User: The target is an FHA domain-containing protein from Actinomycetota, possibly just one domain of it.

Target sequence: MPSDVPPAPLSPREGAALLAATAEGDPFVVWRDGDGELQLLGLADRQEPLTVGRHGDLPVTWDSLVSRVHCQLVPVGSEWTVHDDGLSRNGTFVNGEKVTTRRRLRDRDALRVGGTVLQFRRPEAGSGETEVDAVAAQGQVAVTPAQHDVLRALCAPFDIARGVPPASNEDIAGALFLSVDAVKAHLRQLYARFDLTELPPHQKRDRLAREALRRGLVSTG

Starting minibinder: MTEEEKRREYRMLQRMLANEDDAYLEYRRKLAEAPDSELADLYKRKINQASTNEFLLMDMMEEVKAQ

Co-folded model of the target and the binder:
């Protein structure tokens, strides 16, 4: 069963907080932290860039795929931009598109750093639709850098169309210079986080590889 | 444990995990640039140690959440 939380609906208190922030009309960022708690960071009156990262002004301390300084949110007049010009190791994404240098943020843009998704809000620039339904509970699967490497190695040979299975534990261990026991431990944790523990062992590996690809945690080639 | 104590312990473990993850990434970079096989073997051992620490810390974090 999922020890990871599926996308959770907003509690009444959380919904009220979002409505209140939206009613103020100033831009803000919203996300769920490592404990699943809804967080809001107001951007009103900010005239300095703020860093997003494990050690930033907007701290994403729980997500090991996030660099210490991963990206910056930079105000430009009344607009906000996200900058990632070589700062992050794993990239910064807006609505699924990688930020190559900088990108203007629009209301309701989804900003992804590592496995964490944050939503940028600018209600006065929006269409005037309600904002409560725009914030979904984040169901992101957090993985460590080692686990991300395990997923990449697992998927490297995987080719559904040609019938090539995901890598074996021994192949992953060899590719990453990890012990087989460490690979097994990482896979066990990954199976739990992807809610795959009830599947037969041989199905777990294939399903994990498929899910990692489907969710964009790894890419082919 | 109280909810406050659980959050405090969880944040401490997150910080320890972040340090091990940084070490993992650093030694991966060093391995890629290793000038000889002796340093490469050292960095491989450090990578494996950091990887081991990561999954142990993640297990501890799950135990705190389960309390």
């Amino acid at each position: 069963m999922p020890s990871d939380v599926p996308p959770a609906p907003l509690s009444p208190r959380e919904g009220a907080a979002l409505l209140a922030a939206t009613a103020e009309g100033d831009p803000f960022v919203v996300w769920r932290d490592g404990d699943g708690e809804l967080q809001l960071l107001g951007l009103a009156d900010r005239q300095e860039p703020l860093t997003v990262g494990r050690h930033g002004d907007l701290p994403v301390t729980w997500d090991s795929l996030v660099s210490r300084v991963h990206c910056q949110l930079v105000p430009v007049g009344s607009e906000w931009t996200v900058h990632d010009d070589g700062l992050s190791r794993n990239g910064t994404f807006v609505n699924g598109e990688k930020v190559t240098t900088r990108r203007r943020l629009r209301d309701r843009d989804a900003l992804r750093v590592g496995g964490t998704v944050l939503q940028f809000r600018r209600p006065e620039a929006g269409s005037g639709e309600t904002e409560v339904d725009a914030v979904a509970a984040q169901g992101q699967v957090a993985v460590t850098p080692a686990q991300h490497d395990v997923l990449r190695a697992l998927c490297a040979p995987f080719d559904i169309a040609r019938g090539v299975p995901p890598a074996s534990n021994e192949d992953i261990a060899g590719a990453l210079f990890l012990s087989v026991d460490a690979v097994k431990a990482h896979l066990r944790q990954l199976y739990a986080r992807f809610d795959l523990t009830e599947l037969p062992p041989h199905q777990k590996r294939d399903r994990l590889a498929r899910e990692a690809l489907r969710r964009g945690l790894v890419s082919t080639g | 444990m109280t909810e406050e104590e659980k959050r405090r312990e969880y944040r401490m473990l997150q910080r320890m995990l972040a340090n091990e993850d940084d070490a993992y990434l650093e030694y991966r970079r060093k391995l890629a640039e290793a000038p000889d096989s002796e340093l490469a073997d050292l960095y491989k051992r450090k990578i494996n140690q950091a990887s081991t620490n990561e999954f142990l810390l993640m297990d501890m974090m799950e135990e705190v959440k389960a309390q």

Advisor: All structures and binding outcomes here are inferred by computation, not observed in experiments.

User: The first trial is Phe55Asp in the binder's second helix. How does it fare?

Advisor: It ranks worse than the start. Phe55 lies against the target's Ala182, Ala185 and His186, and its backbone hydrogen-bonds to Gln189. With aspartate, no reliable placement emerges. A negative charge probably suits this largely nonpolar patch poorly.

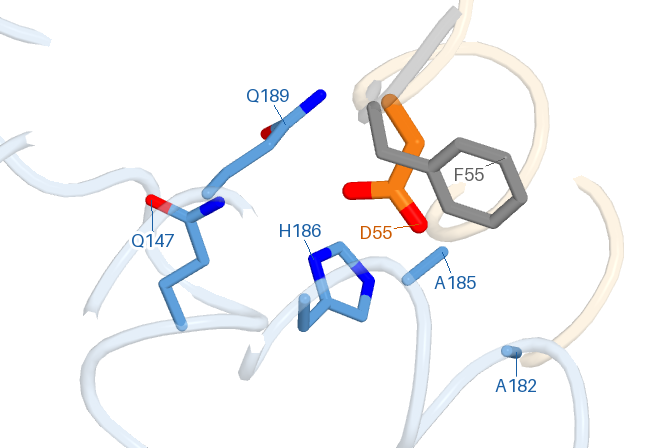
Phe55Asp on the earlier pose near target Ala182, Ala185 and His186, with the old side chain gray, the new one orange and target residues blue. Here and below, any dashes link polar atoms that lie close in one sampled model; the text goes by what most predictions agree on, which may be fewer bonds.

User: What about Tyr24Arg with Asn48Asp?

Advisor: The pair ranks far worse. Tyr24, in the first helix, covers target Pro145 and Ala146 and hydrogen-bonds to Asp149. Asn48, in the second, touches target Leu178 and hydrogen-bonds to the Ser179 backbone. The variant's position is uncertain, and either swap could be responsible.

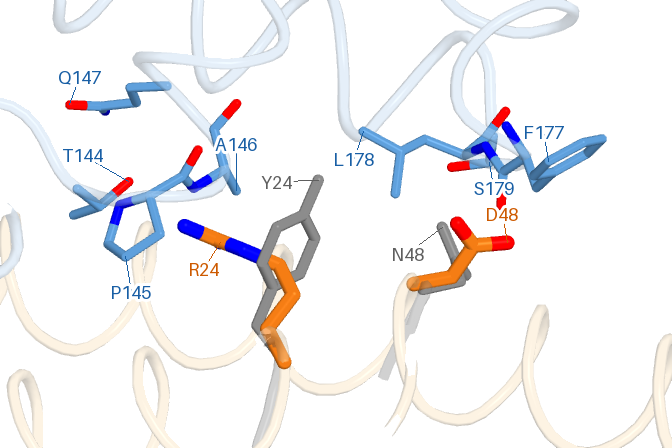
Tyr24Arg and Asn48Asp on the earlier pose, near target Pro145, Ala146, Leu178 and Ser179.

User: And Tyr24Arg with Phe55Asp?

Advisor: This ranks far worse than the start, with no dependable docking. The drop exceeds that of Phe55Asp alone, suggesting that arginine replaces the tyrosine ring poorly, even with the target's acidic Asp149 nearby.

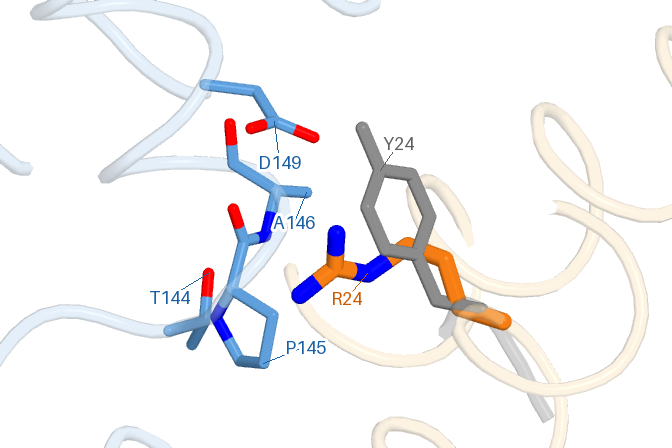
Tyr24Arg on the earlier pose, beside target Pro145, Ala146 and Asp149.

User: What does Met58Asn do?

Advisor: It ranks better and becomes the current lead. Methionine rests against target Thr144, Gln147 and Arg193, whereas asparagine hydrogen-bonds to Gln189 and Arg193. An amide plausibly fits these polar neighbors better. The binder also moves, which may contribute: its Glu9 gains a salt bridge to target Arg104, and its Met12 meets Glu79 and Arg104.

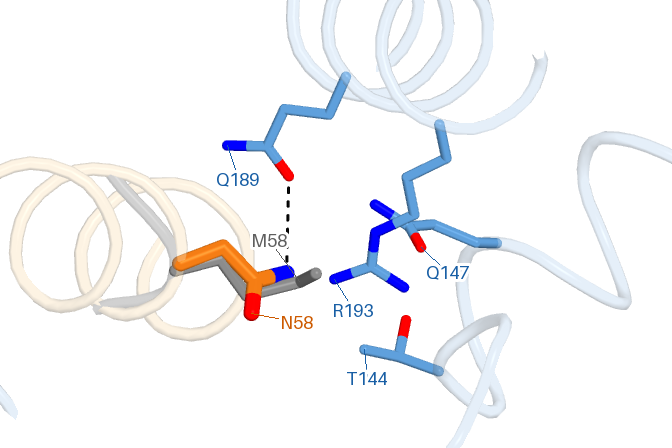
Met58Asn on the new pose, among target Thr144, Gln147, Gln189 and Arg193.

User: Building on that, how do Asn48Leu and Phe55Ala fare?

Advisor: They rank worse than the current lead. Leu48 touches target Leu178 and Ser179 but cannot form asparagine's hydrogen bond. Ala55 keeps the backbone bond to target Gln189 while giving up the ring's packing. The binder shifts too, losing its Glu9 and Met12 contacts, so the cause is unclear.

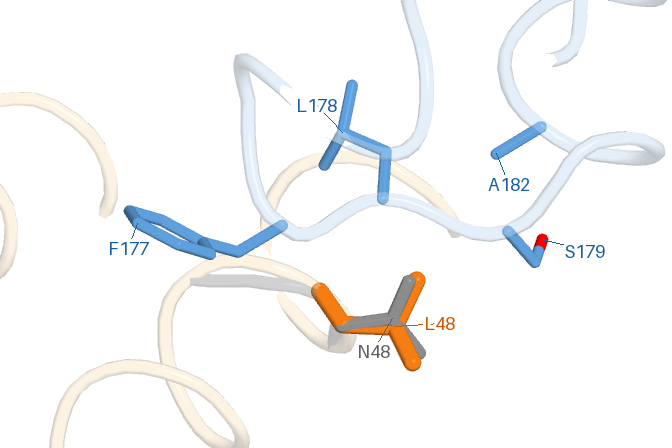
Asn48Leu on the new pose, beside target Leu178 and Ser179.

User: What happens with Arg8Asn and Gln14His in the first helix?

Advisor: The design ranks worse. Position 8 has no lasting target contact before or after. Gln14 only grazes target Val135, Ala136 and Gly139, and histidine makes no consistent contact. Such faint contacts don't explain the result.

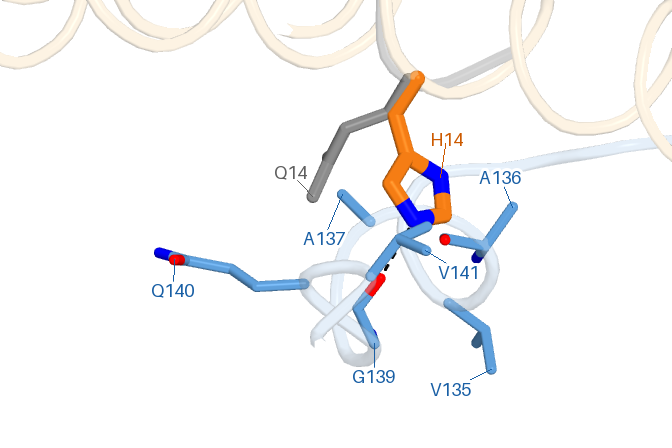
Gln14His near target Val135, Ala136 and Gly139.

User: How about Glu54Ile with Asp59Glu?

Advisor: Together they rank far worse. Glu54 hydrogen-bonds to target Thr144, while Asp59 forms salt bridges with Arg102 and Arg188 and a hydrogen bond with Gln189. The variant cannot be placed with confidence. Isoleucine removes a polar group, and glutamate holds the same charge farther out; either might disrupt the fit.

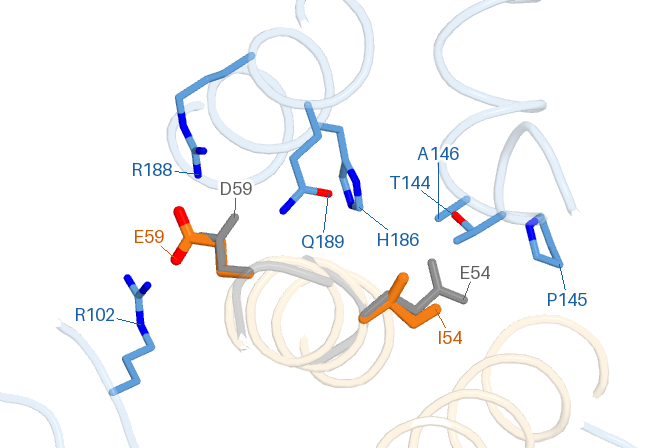
Glu54Ile and Asp59Glu on the earlier pose, near target Thr144, Arg188 and Gln189.

User: And Ser51Ala with Phe55Ala?

Advisor: This pair ranks better, and both swaps enter the current lead. Ala51 loses serine's side-chain hydrogen bond to target His186 but retains its backbone bond and the contact with Leu178. Ala55 gives up target Ala182 and Ala185, yet still touches His186 and bonds to Gln189 through its backbone. The binder moves, and its Glu9 and Met12 contacts disappear.

Small side chains may let the helix settle more comfortably, though lost contacts alone don't explain a gain. Phe55Ala ranks worse alongside Asn48Leu, so the accompanying swap matters.

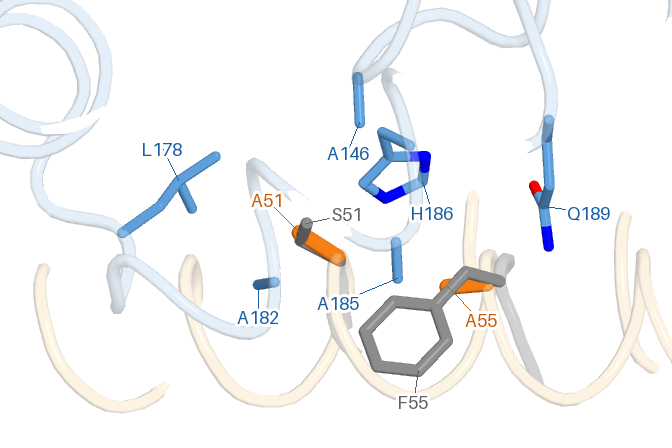
Ser51Ala and Phe55Ala near target Leu178, His186 and Gln189.

User: What do Leu17Glu and Arg28Leu do?

Advisor: They rank far worse, and the binder repositions. Leu17 sits against target Thr144, which glutamate merely brushes. Arg28 forms a salt bridge with target Asp149 and both touches Leu176 and hydrogen-bonds to its backbone; leucine only skims Asp149. Losing that charge pair is a plausible cause, but it isn't tested separately.

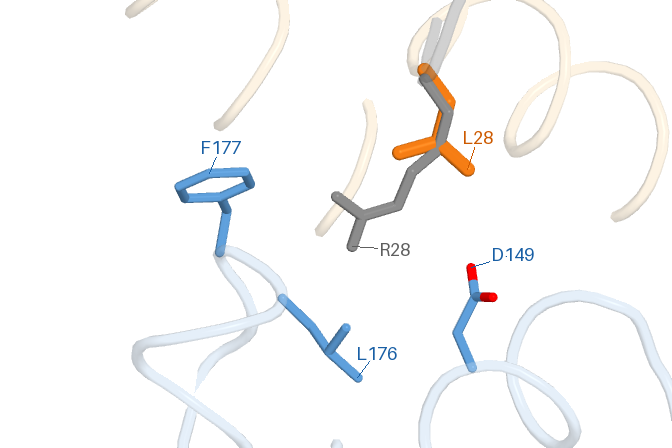
Arg28Leu beside target Asp149, Leu176 and Phe177.

User: How does Asp21Val with Glu54Phe turn out?

Advisor: It ranks far worse. Originally, Asp21 touches target Pro145 and Glu54 bonds to Thr144. The variant docks differently, with Val21 against target Leu19 and Ala23, and Phe54 against Leu18, Leu19 and Thr22. The added hydrophobic surface may draw the binder toward this other patch.

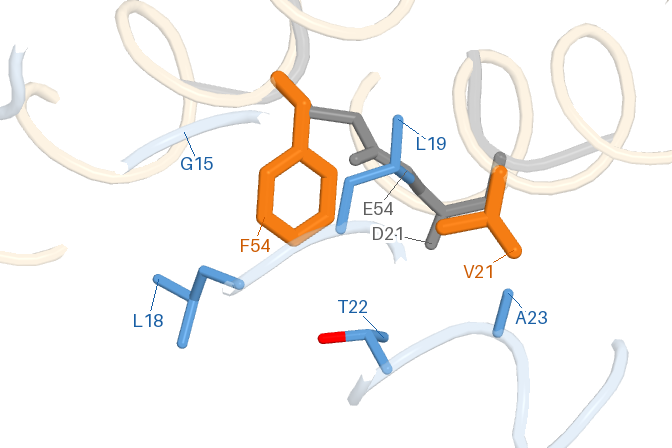
Asp21Val and Glu54Phe on the new pose, near target Leu18, Leu19, Thr22 and Ala23.

User: What about Tyr24His with Ala55Val?

Advisor: That ranks far worse, with no trustworthy arrangement of the complex. Histidine may be too short to reproduce tyrosine's bond to target Asp149. Branched valine, less favorable in helices than alanine, may fit awkwardly by target His186 and Gln189. Their effects can't be separated.

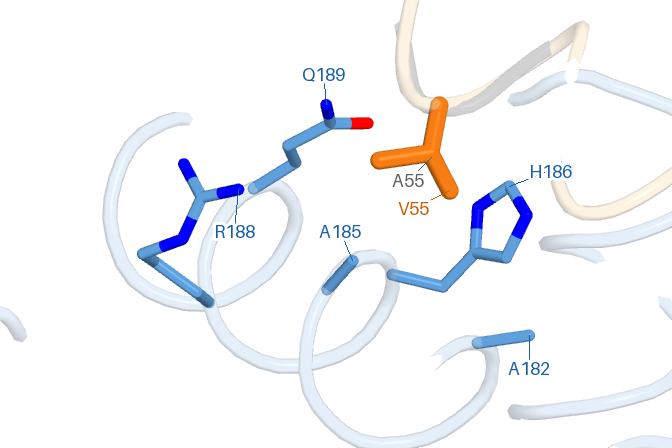
Ala55Val on the earlier pose, near target His186 and Gln189.

User: And Leu25Trp?

Advisor: On its own, this swap ranks worse. Leucine contacts target Pro145, while tryptophan meets Lys98 instead. The larger ring probably cannot occupy leucine's place beside the proline.

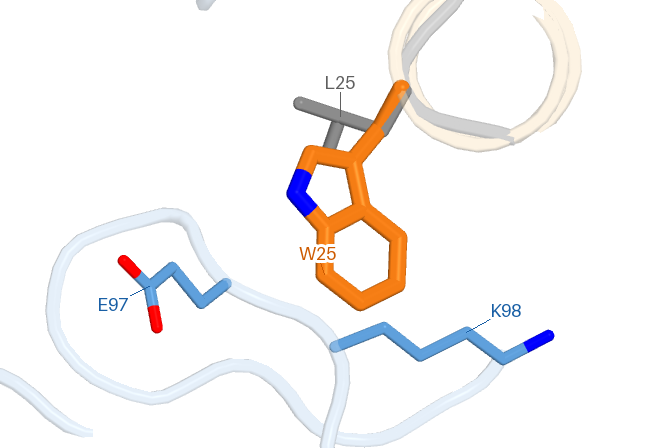
Leu25Trp on the new pose, near target Glu97 and Lys98.

User: How do Tyr24Leu and Lys44Tyr fare?

Advisor: They rank far worse, leaving the docking unresolved. Leucine lacks the hydroxyl that bonds to target Asp149, and tyrosine replaces a flexible lysine lying against target Phe177. Every replacement of Tyr24 so far accompanies a large drop, though always with another swap present.

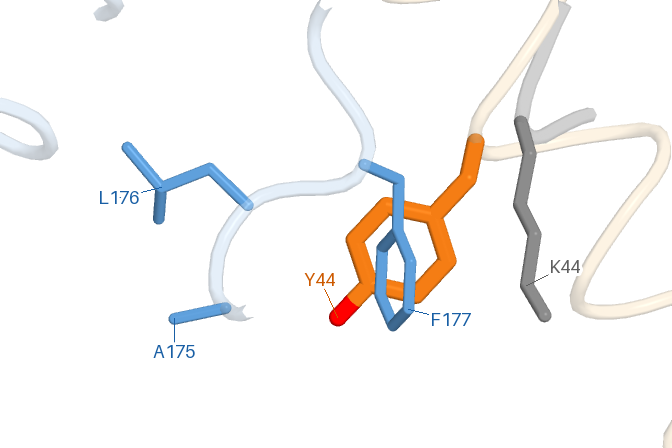
Lys44Tyr on the earlier pose, near target Leu176 and Phe177.

User: What happens with Asp21Asn and Glu54Ser?

Advisor: The result ranks better and takes over as the current lead. Asn21 preserves the contact with target Pro145. Ser54 loses glutamate's bond to target Thr144 and only lightly touches Ala146 and His186 as the binder shifts. Removing negative charge near the target's Asp149 may help, but neither swap can be credited alone.

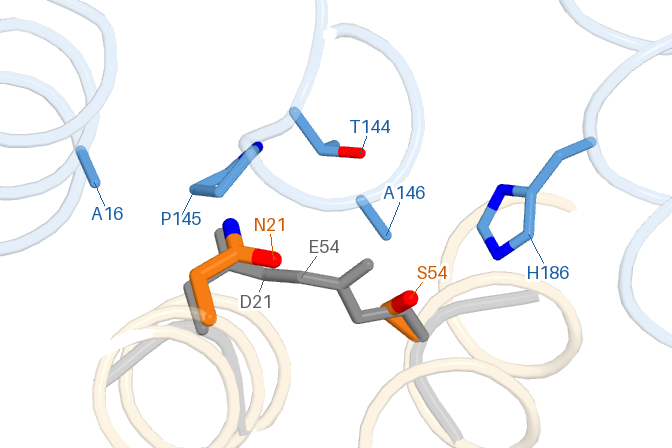
Asp21Asn and Glu54Ser on the new pose, near target Thr144, Pro145, Ala146 and His186.

User: And Gln14Asn with Ala51Phe?

Advisor: This combination ranks worse. Position 14 loses a faint contact with target Glu129. Phe51 retains alanine's Leu178 contact and backbone bond to His186, and adds packing with target Ala146, Val150, Ala182, Val183 and His186. The binder moves, and its Ser54 gains a hydrogen bond to His186. These extra contacts don't explain the decline, although accommodating the ring may carry a cost.

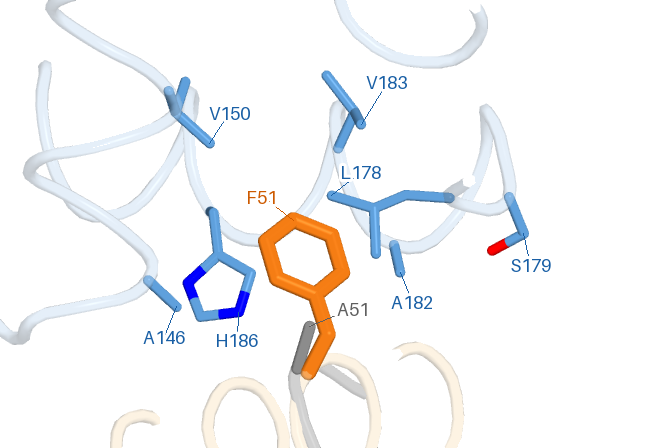
Ala51Phe on the new pose, among target Ala146, Val150, Leu178, Val183 and His186.

User: Which design is best overall?

Advisor: The one carrying Asp21Asn, Ser51Ala, Glu54Ser, Phe55Ala and Met58Asn. It ranks far better than the start, and its interface is predicted with confidence.

Final sequence: MTEEEKRREYRMLQRMLANENDAYLEYRRKLAEAPDSELADLYKRKINQAATNSALLNDMMEEVKAQ

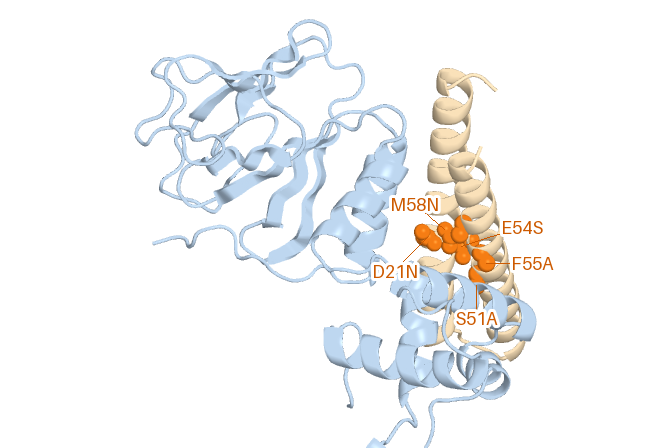
The final complex, with the target pale blue, the binder pale orange and side chains that differ from the start as orange spheres.

User: What does this target want from a binder?

Advisor: On the binder's first helix, the predictions favor keeping Tyr24 and Arg28, which pair a hydroxyl and a positive charge with target Asp149. Asn21, Tyr24 and Leu25 surround target Pro145, while Leu31 and the second helix's Lys44 offer hydrocarbon surface to Phe177.

Along the second helix, they favor Asn48 for bonding to the target's Ser179 backbone, and alanines at 51 and 55, whose backbones bond to His186 and Gln189. A small polar residue suits 54, an amide at 58 bonds to target Gln189, and Asp59 pairs with Arg188.

They disfavor aspartate at 55 and tryptophan at 25. On the weaker evidence of paired swaps, they also argue against replacing Tyr24 or Arg28, putting hydrophobic residues at 21 and 54, or placing a bulky ring at 51, however much extra contact it offers.